# Nanobody design review: a DUF1059 domain-containing protein

The target is a DUF1059 domain-containing protein from Chloroflexota, possibly one domain of a longer chain.

Target sequence: MVRFVRCNALLSLALDASGKGCRYVAKGDSDDDVLKDMSSHLESVHGVDPSGQKETILASTKTHGS

Starting nanobody (VHH): QVQLVESGGGLVQAGDSLRLSCAASGRTDSILMMGWFRQAPGKERERVASINSYGTRPDYADSVKGRFTISRDNAKRTLYLQMNTLKPEDTAVYYCAAEVALLRMYWGQGTQVTVSS

Predicted complex (target, then binder):
């Protein structure tokens, strides 16, 4: 079961390297994996401190497909 | 809450420069990112530029790269957009926006920029 969250679903202001809305998707087998992945992305790519945002990231995380 | 007020818009000729300002007030210590959007008549609002709260990660739409510069002052209460080499296609209402938490955005009322050929 793959869990995921899109960066652009969390940060409307985030842009990718081409200047478009950020297309990053954090994925994992667990919510902890998704949280770690998205937190690392927010900090390293957008310079955003992810502390204090854990509940929002997890609440926005979805199960891929069926 | 955060309130955003834009200023610095106006009517200019192609090739001119303008500097937009966005004054932020309220709970500004929670801001994660700020940015500028613009909307021309009959078009969807588009991203222009964004910057993180620390002022270290500016990003730009392709259409403005090399001409526009986004910045913040040391107080983190004012966002700027320096617009150089303006073109008629830059004509739009420019909106300041702040993302104060994931999923939470505030918008200014906008400032008109009109570039005549």
């Amino acid at each position: 079961m793959v869990r995921f969250v899109r960066c652009n679903a969390l940060l409307s202001l985030a842009l990718d390297a081409s200047g478009k809305g950020c297309r990053y998707v954090a994925k994992g087998d667990s919510d902890d994996d998704v949280l770690k992945d998205m937190s690392s992305h927010l900090e390293s790519v957008h310079g955003v401190d992810p502390s204090g945002q854990k509940e929002t990231i997890l609440a926005s995380t979805k199960t891929h497909g069926s | 809450q955060v309130q955003l007020v834009e200023s610095g818009g106006g009517l200019v000729q192609a090739g001119d420069s303008l500097r937009l300002s966005c004054a932020a007030s309220g709970r500004t210590d929670s801001i994660l990112m700020m940015g500028w959007f613009r909307q021309a008549p009959g078009k969807e609002r588009e991203r222009v530029a964004s910057i993180n709260s620390y002022g270290t990660r500016p990003d730009y739409a392709d259409s403005v790269k090399g001409r526009f510069t986004i910045s913040r002052d040391n107080a983190k209460r004012t966002l700027y957009l320096q617009m150089n080499t303006l073109k008629p296609e830059d004509t739009a209402v420019y909106y300041c926006a702040a993302e104060v938490a994931l999923l939470r955005m505030y918008w200014g009322q906008g400032t008109q920029v009109t570039v005549s050929s």

The site comprises the target loop from Leu11 to Gly21, a short loop from Gly47 to Asp49, and neighbouring helices bearing Leu10, His46, Gln53 and Thr56. Both chains are numbered sequentially, without an antibody numbering scheme. Residues below belong to the nanobody unless assigned to the target.

All structures and effects on binding are computed, so they are plausible estimates and not measurements. Each round is compared with the baseline, the best design so far, and its changes are dropped unless they set a new one.

## Around the target's Leu13 and Val48

Round 1 tries Leu32Asn and Gly35Leu, and the design ranks far lower. No reliable pose emerges. Leu32 lies against target Val48 in the baseline, while Gly35 just reaches target Leu13, so asparagine may weaken a hydrophobic contact and leucine may crowd the loop.

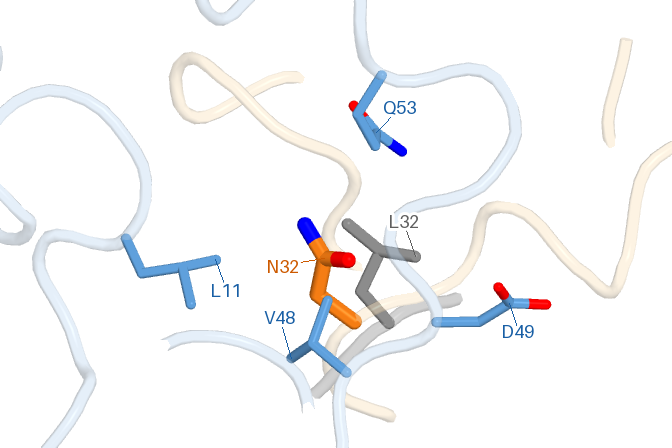
Leu32Asn near target Val48 and Gln53, with the old side chain gray, the new one orange and target residues blue. Here and below, any dashes link polar atoms that lie close in one sampled model; the description keeps to bonds found in a majority of the models.

With Glu99Met and Ala101Gly in round 2, computed binding goes up, and both enter the baseline. Glu99 hydrogen-bonds to the backbone of target Ser12 and Leu13. Methionine gives up those bonds but still contacts target Leu11 and Leu13, plausibly sparing the cost of burying a charge between leucines. Position 101 only grazes target Gln53, before and after.

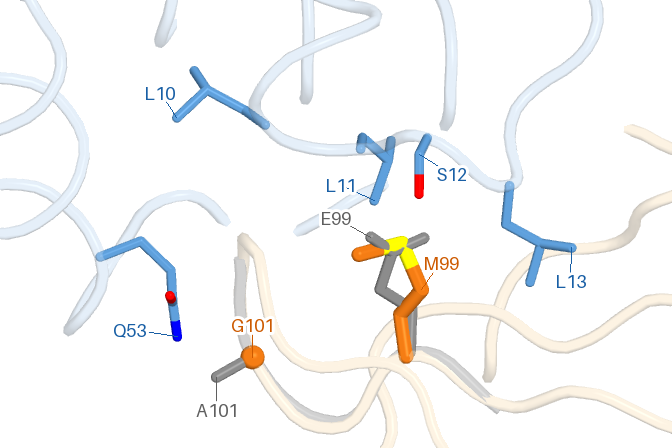
Glu99Met and Ala101Gly beside target Leu11, Leu13 and Gln53.

Round 3, Ser53Lys with Met105Leu, ranks worse. Neither residue at 53 makes a steady contact. Leu105 keeps methionine's contact with target Leu13 but not Ser12, and Asn52 loses its hydrogen bonds to the backbone of target His46 and Gly47, which may contribute to the drop.

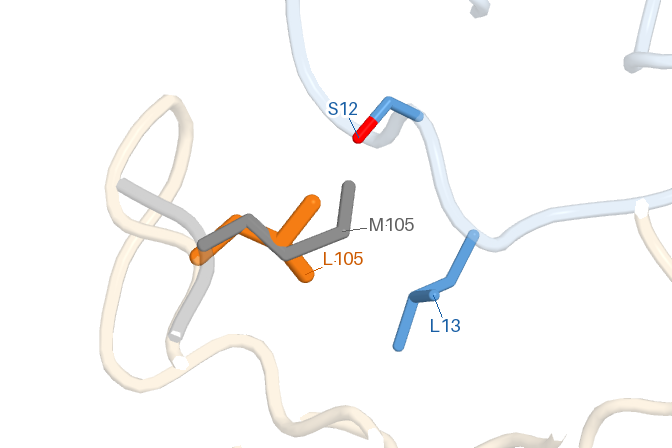
Met105Leu next to target Ser12 and Leu13.

Asn52His and Ala97Leu follow in round 4, and computed binding falls sharply. The pose is uncertain. Histidine may be unable to reproduce Asn52's bonds to the target backbone, and leucine may not fit where Ala97 brushes target Leu13.

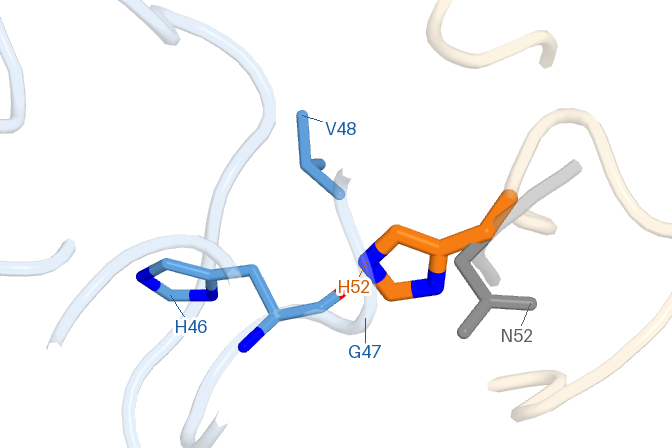
Asn52His with target His46, Gly47 and Val48.

Round 5 pairs Gly35Asp with Gly101Ser and ranks much worse. The variant cannot be placed reliably. The glycines sit at the edge of target Leu13 and Gln53 respectively, and a carboxylate beside leucine seems the likelier problem.

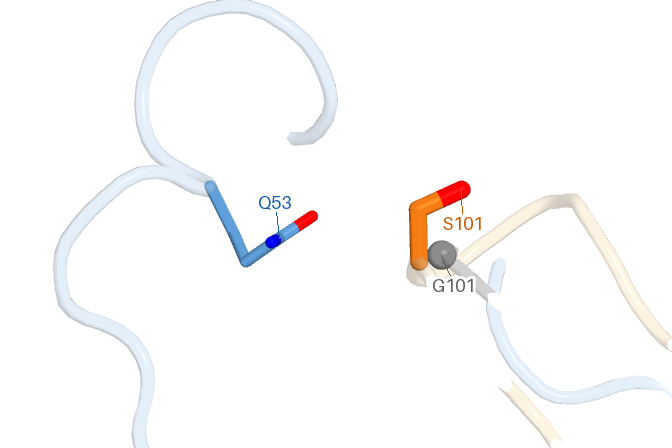
Gly101Ser near target Gln53.

In round 6, Met33Asn and Gly35Ser send computed binding far down. There is again no dependable pose. Met33 rests against target Leu11, Leu13, Ala14 and His46, a largely nonpolar patch that a short, polar asparagine probably covers poorly.

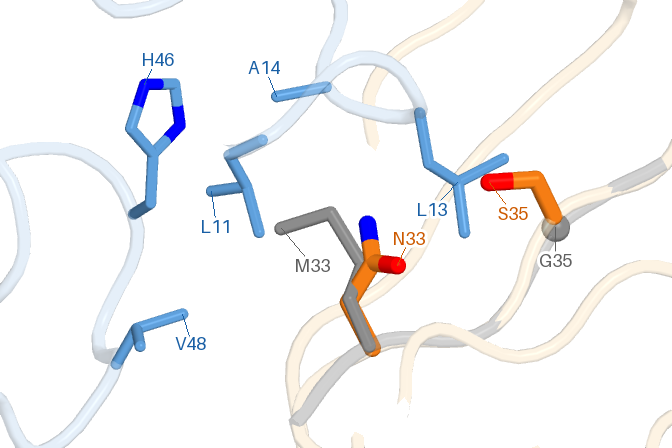
Met33Asn and Gly35Ser, laid onto the earlier design's pose, by target Leu11, Leu13 and Ala14.

Gly35Asp returns with Ser50Arg in round 7, which ranks far lower. No clear binding mode is predicted. Ser50 skims target Leu13, Ala14 and Leu15, so both changes would bring bulk and charge close to hydrophobic side chains.

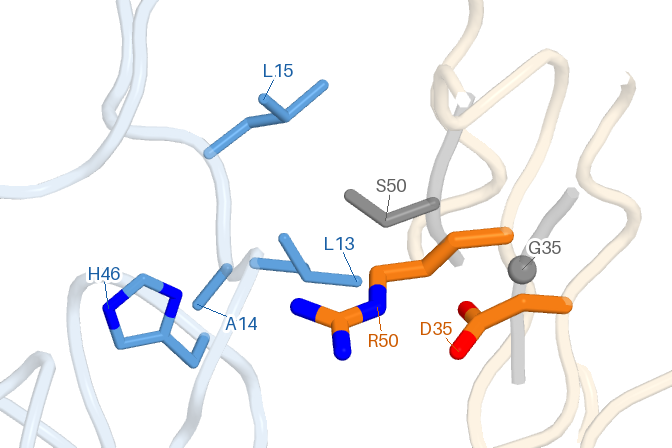
Ser50Arg and Gly35Asp around target Leu13, Ala14 and Leu15.

## CDR3 and the target's Leu10, Gln53 and Thr56

Round 8 combines Ser50Asp and Leu103Trp, and computed binding drops steeply. The new contacts are uncertain. Leu103 lies against target Leu10 and Thr56, with a backbone-to-backbone hydrogen bond to the former. Tryptophan may be too large there, or aspartate may suit the nonpolar loop near position 50 badly.

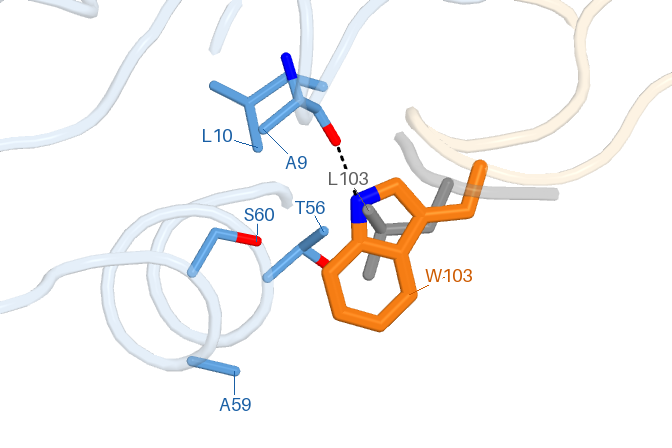
Leu103Trp among target Leu10, Thr56 and Ser60.

Round 9, Gly101Val and Leu103Asn, ranks far worse. Asn103 keeps the backbone bond but loses leucine's packing with target Leu10 and Thr56, suggesting that side-chain coverage matters here. Val101 grazes target Gln53 as glycine does, though it could strain CDR3. Arg47 also leaves target Gly21.

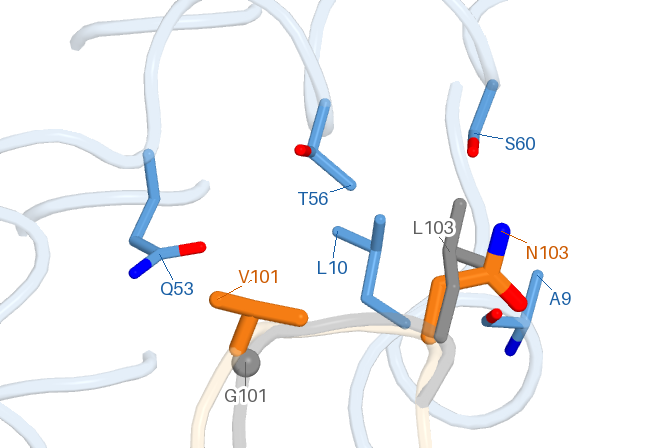
Leu103Asn and Gly101Val with target Leu10, Gln53 and Thr56.

Met99Asp and Gly101Ala, in round 10, lower computed binding greatly. Aspartate adds hydrogen bonds to the backbone of target Ser12 and Leu13, but the pose shifts. Met33 trades target Leu11 and His46 for Val48, and Arg47 loses its bond to target Ser12. The added bonds apparently fail to pay for a charge among leucines.

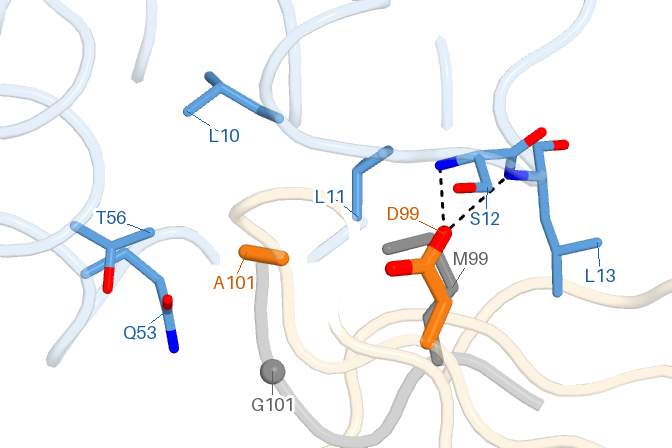
Met99Asp and Gly101Ala near target Ser12, Leu13 and Gln53.

## CDR1 and CDR2 across both target loops

Round 11 brings Arg57His and Met105Phe, and ranks lower. His57 keeps contact with target His46 and adds Gly47, but lacks arginine's hydrogen bond to the target Ser44 backbone, perhaps for want of reach. Phe105 stays on target Leu13 while Met99 takes over its contact with target Ser12.

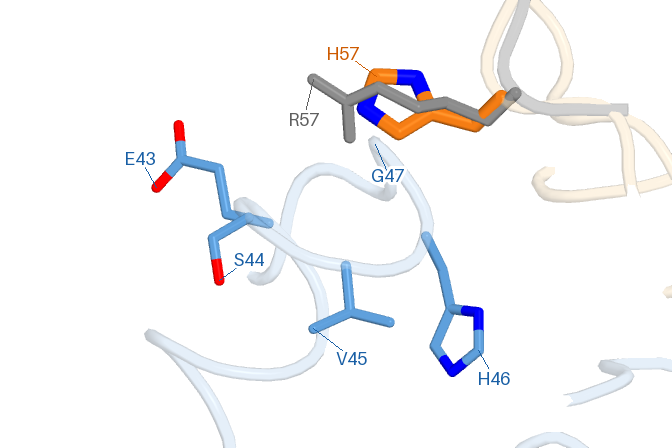
Arg57His beside target Ser44, His46 and Gly47.

After Leu32Glu and Tyr54Phe in round 12, computed binding goes down. Position 32 still meets target Val48, but now with a charged side chain, probably a poorer match. Phe54 keeps tyrosine's light touch on target Gly47 and loses that on Asp49.

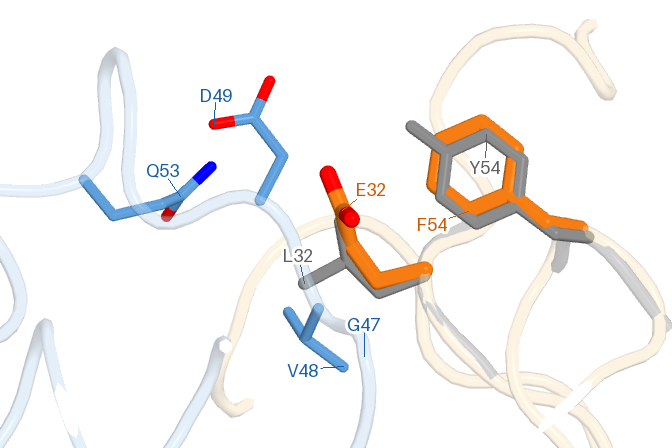
Leu32Glu and Tyr54Phe around target Gly47, Val48 and Asp49.

Round 13, Met33Leu with Asp59Tyr, ranks higher and becomes the baseline. Leu33 retains target Leu11, Leu13 and Ala14 while releasing His46. Where Asp59 contacts only target Leu15, tyrosine extends over target Asp16 and Ala17 too and hydrogen-bonds to the target Val45 backbone. This bridge between loop and helix is a likely source of the gain, though the changes are not separated.

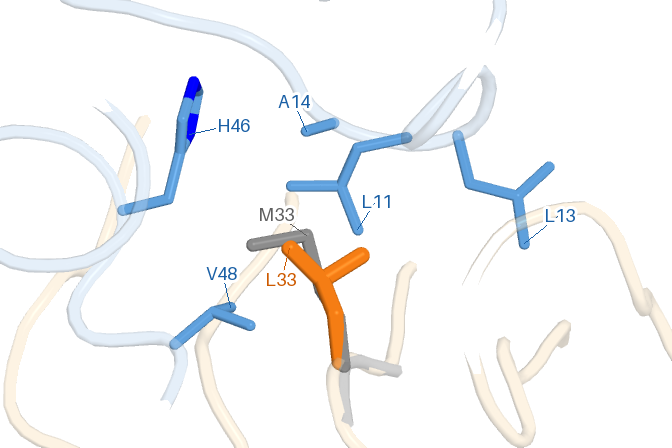
Met33Leu against target Leu11, Leu13 and Ala14.

Leu33Phe and Tyr59Ser make round 14 rank far lower. Phenylalanine keeps leucine's contacts and adds target Val48, whereas serine reaches only target Leu15 and loses the bond to Val45. Ser50's bond to the target Leu15 backbone also disappears. Losing the tyrosine bridge probably outweighs any extra packing at 33.

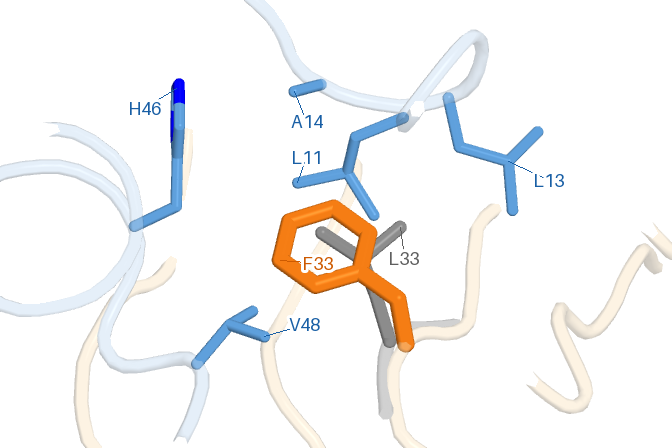
Leu33Phe with target Leu11, Leu13, Ala14 and Val48.

## CDR2 and CDR3 from the Leu13 loop to the rim

Round 15 introduces Tyr59Asp and Met99Gln, and computed binding falls a long way. Asp59 retreats to target Leu15 alone. Glutamine preserves methionine's contacts and adds hydrogen bonds to the backbone of target Leu10 and Ser12, which do not rescue the pair.

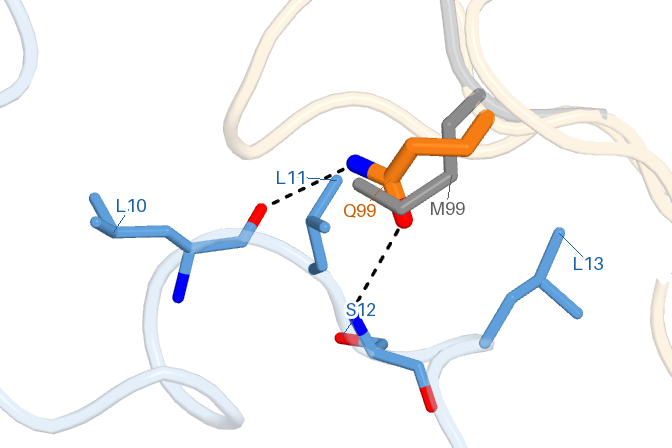
Met99Gln along target Leu10 to Leu13.

Tyr59Asp with Met99Asp, in round 16, ranks much lower. This time no trustworthy pose is found. Removing the tyrosine bridge while putting a charge beside target Leu11 and Leu13 may undermine both parts of the interface.

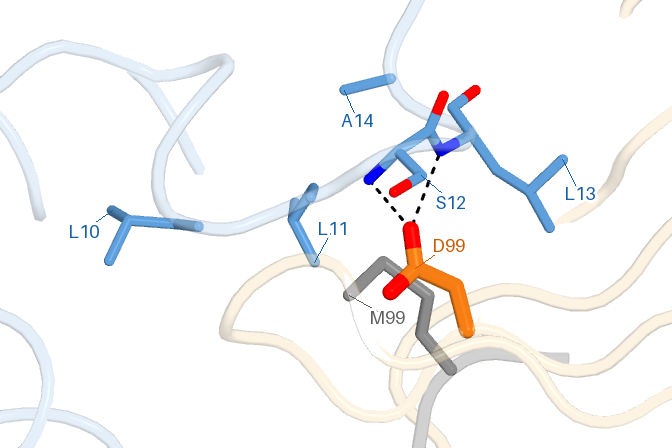
Met99Asp near target Leu11, Ser12 and Leu13.

In round 17, Tyr54Val and Arg57Asn reduce computed binding markedly. The variant's placement is unresolved. Tyr54 only skirts target Gly47 and Asp49, but Arg57 bonds to target Ser44 and lies along Val45 and His46, a span that asparagine is probably too short to cover.

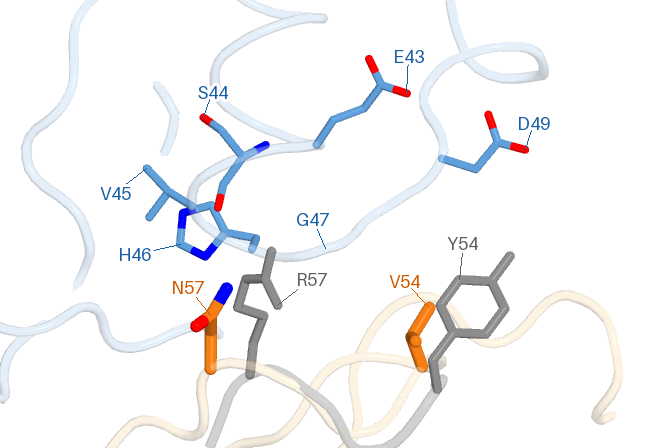
Arg57Asn and Tyr54Val, laid onto the earlier design's pose, by target Ser44 to Gly47.

Round 18 tests Leu103Arg and Met105Pro and ranks better, so both join the baseline. Arginine keeps the backbone bond to target Leu10 and the packing with Leu10 and Thr56, presumably through its aliphatic stem. Proline touches target Leu13 as methionine does. The unchanged contacts do not explain the gain, although proline might stiffen CDR3.

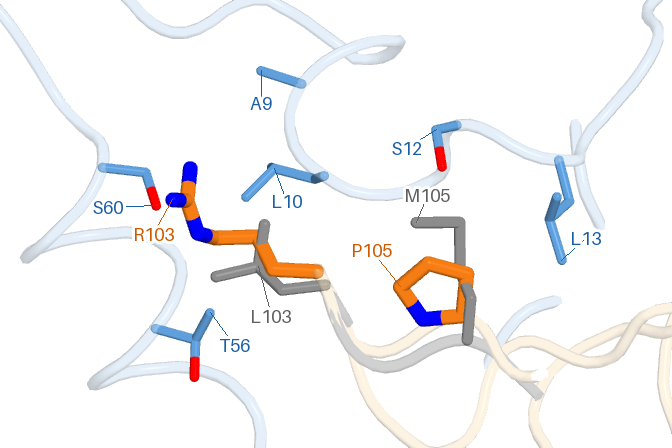
Leu103Arg and Met105Pro with target Leu10, Leu13 and Thr56.

Tyr54Asn and Pro105Arg leave computed binding about level in round 19, and the baseline stands. Arg105 keeps target Leu13 and adds a hydrogen bond to target Ser12. Asn54 has no steady contact and Lys65 loses its bond to the target Ala17 backbone, so gains and losses may cancel.

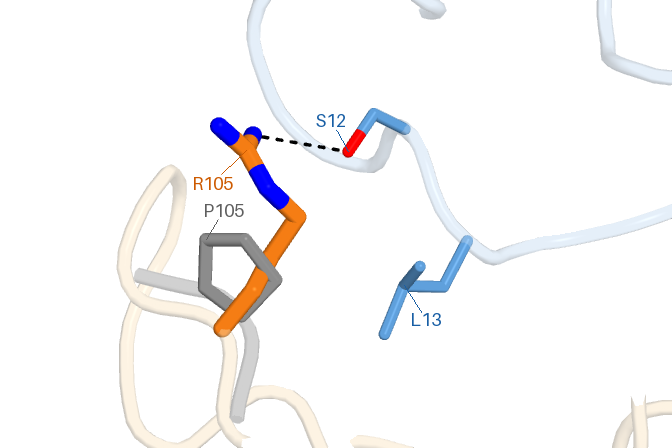
Pro105Arg beside target Ser12 and Leu13.

## The whole interface

The best design comes from round 18 and ranks far higher than the start. It carries Met33Leu, Asp59Tyr, Glu99Met, Ala101Gly, Leu103Arg and Met105Pro.

Final sequence: QVQLVESGGGLVQAGDSLRLSCAASGRTDSILLMGWFRQAPGKERERVASINSYGTRPYYADSVKGRFTISRDNAKRTLYLQMNTLKPEDTAVYYCAAMVGLRRPYWGQGTQVTVSS

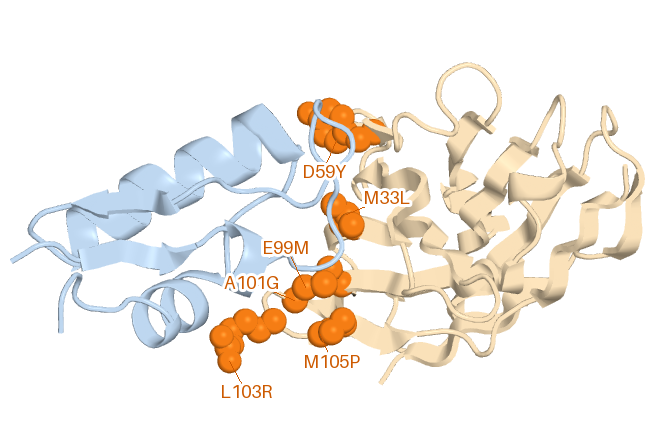
The final complex, with the target pale blue, the nanobody pale orange and side chains that differ from the start as orange spheres.

The predictions favor a nonpolar surround for target Leu13, supplied by Leu33, Phe37, Ala97, Met99, Pro105 and Trp107. Beside it, Leu32 covers target Val48, and Leu102 covers target Leu10, Leu11 and Ile57. They also favor tyrosine at 59 to link loop and helix, and a side chain at 103 with enough aliphatic length to cover target Leu10 and Thr56. Polar Arg47, Ser50, Asn52, Arg57 and Lys65 supply hydrogen bonds to the target backbone.

The predictions disfavor polar or charged replacements at 32, 33 and 99, even when those at 99 add hydrogen bonds. Larger residues at Gly35, Ser50, Ala97 and Gly101, and shorter ones at Arg57 and Tyr59, also accompany lower ranks. Because every round changes two positions, each of these single-position preferences remains an inference.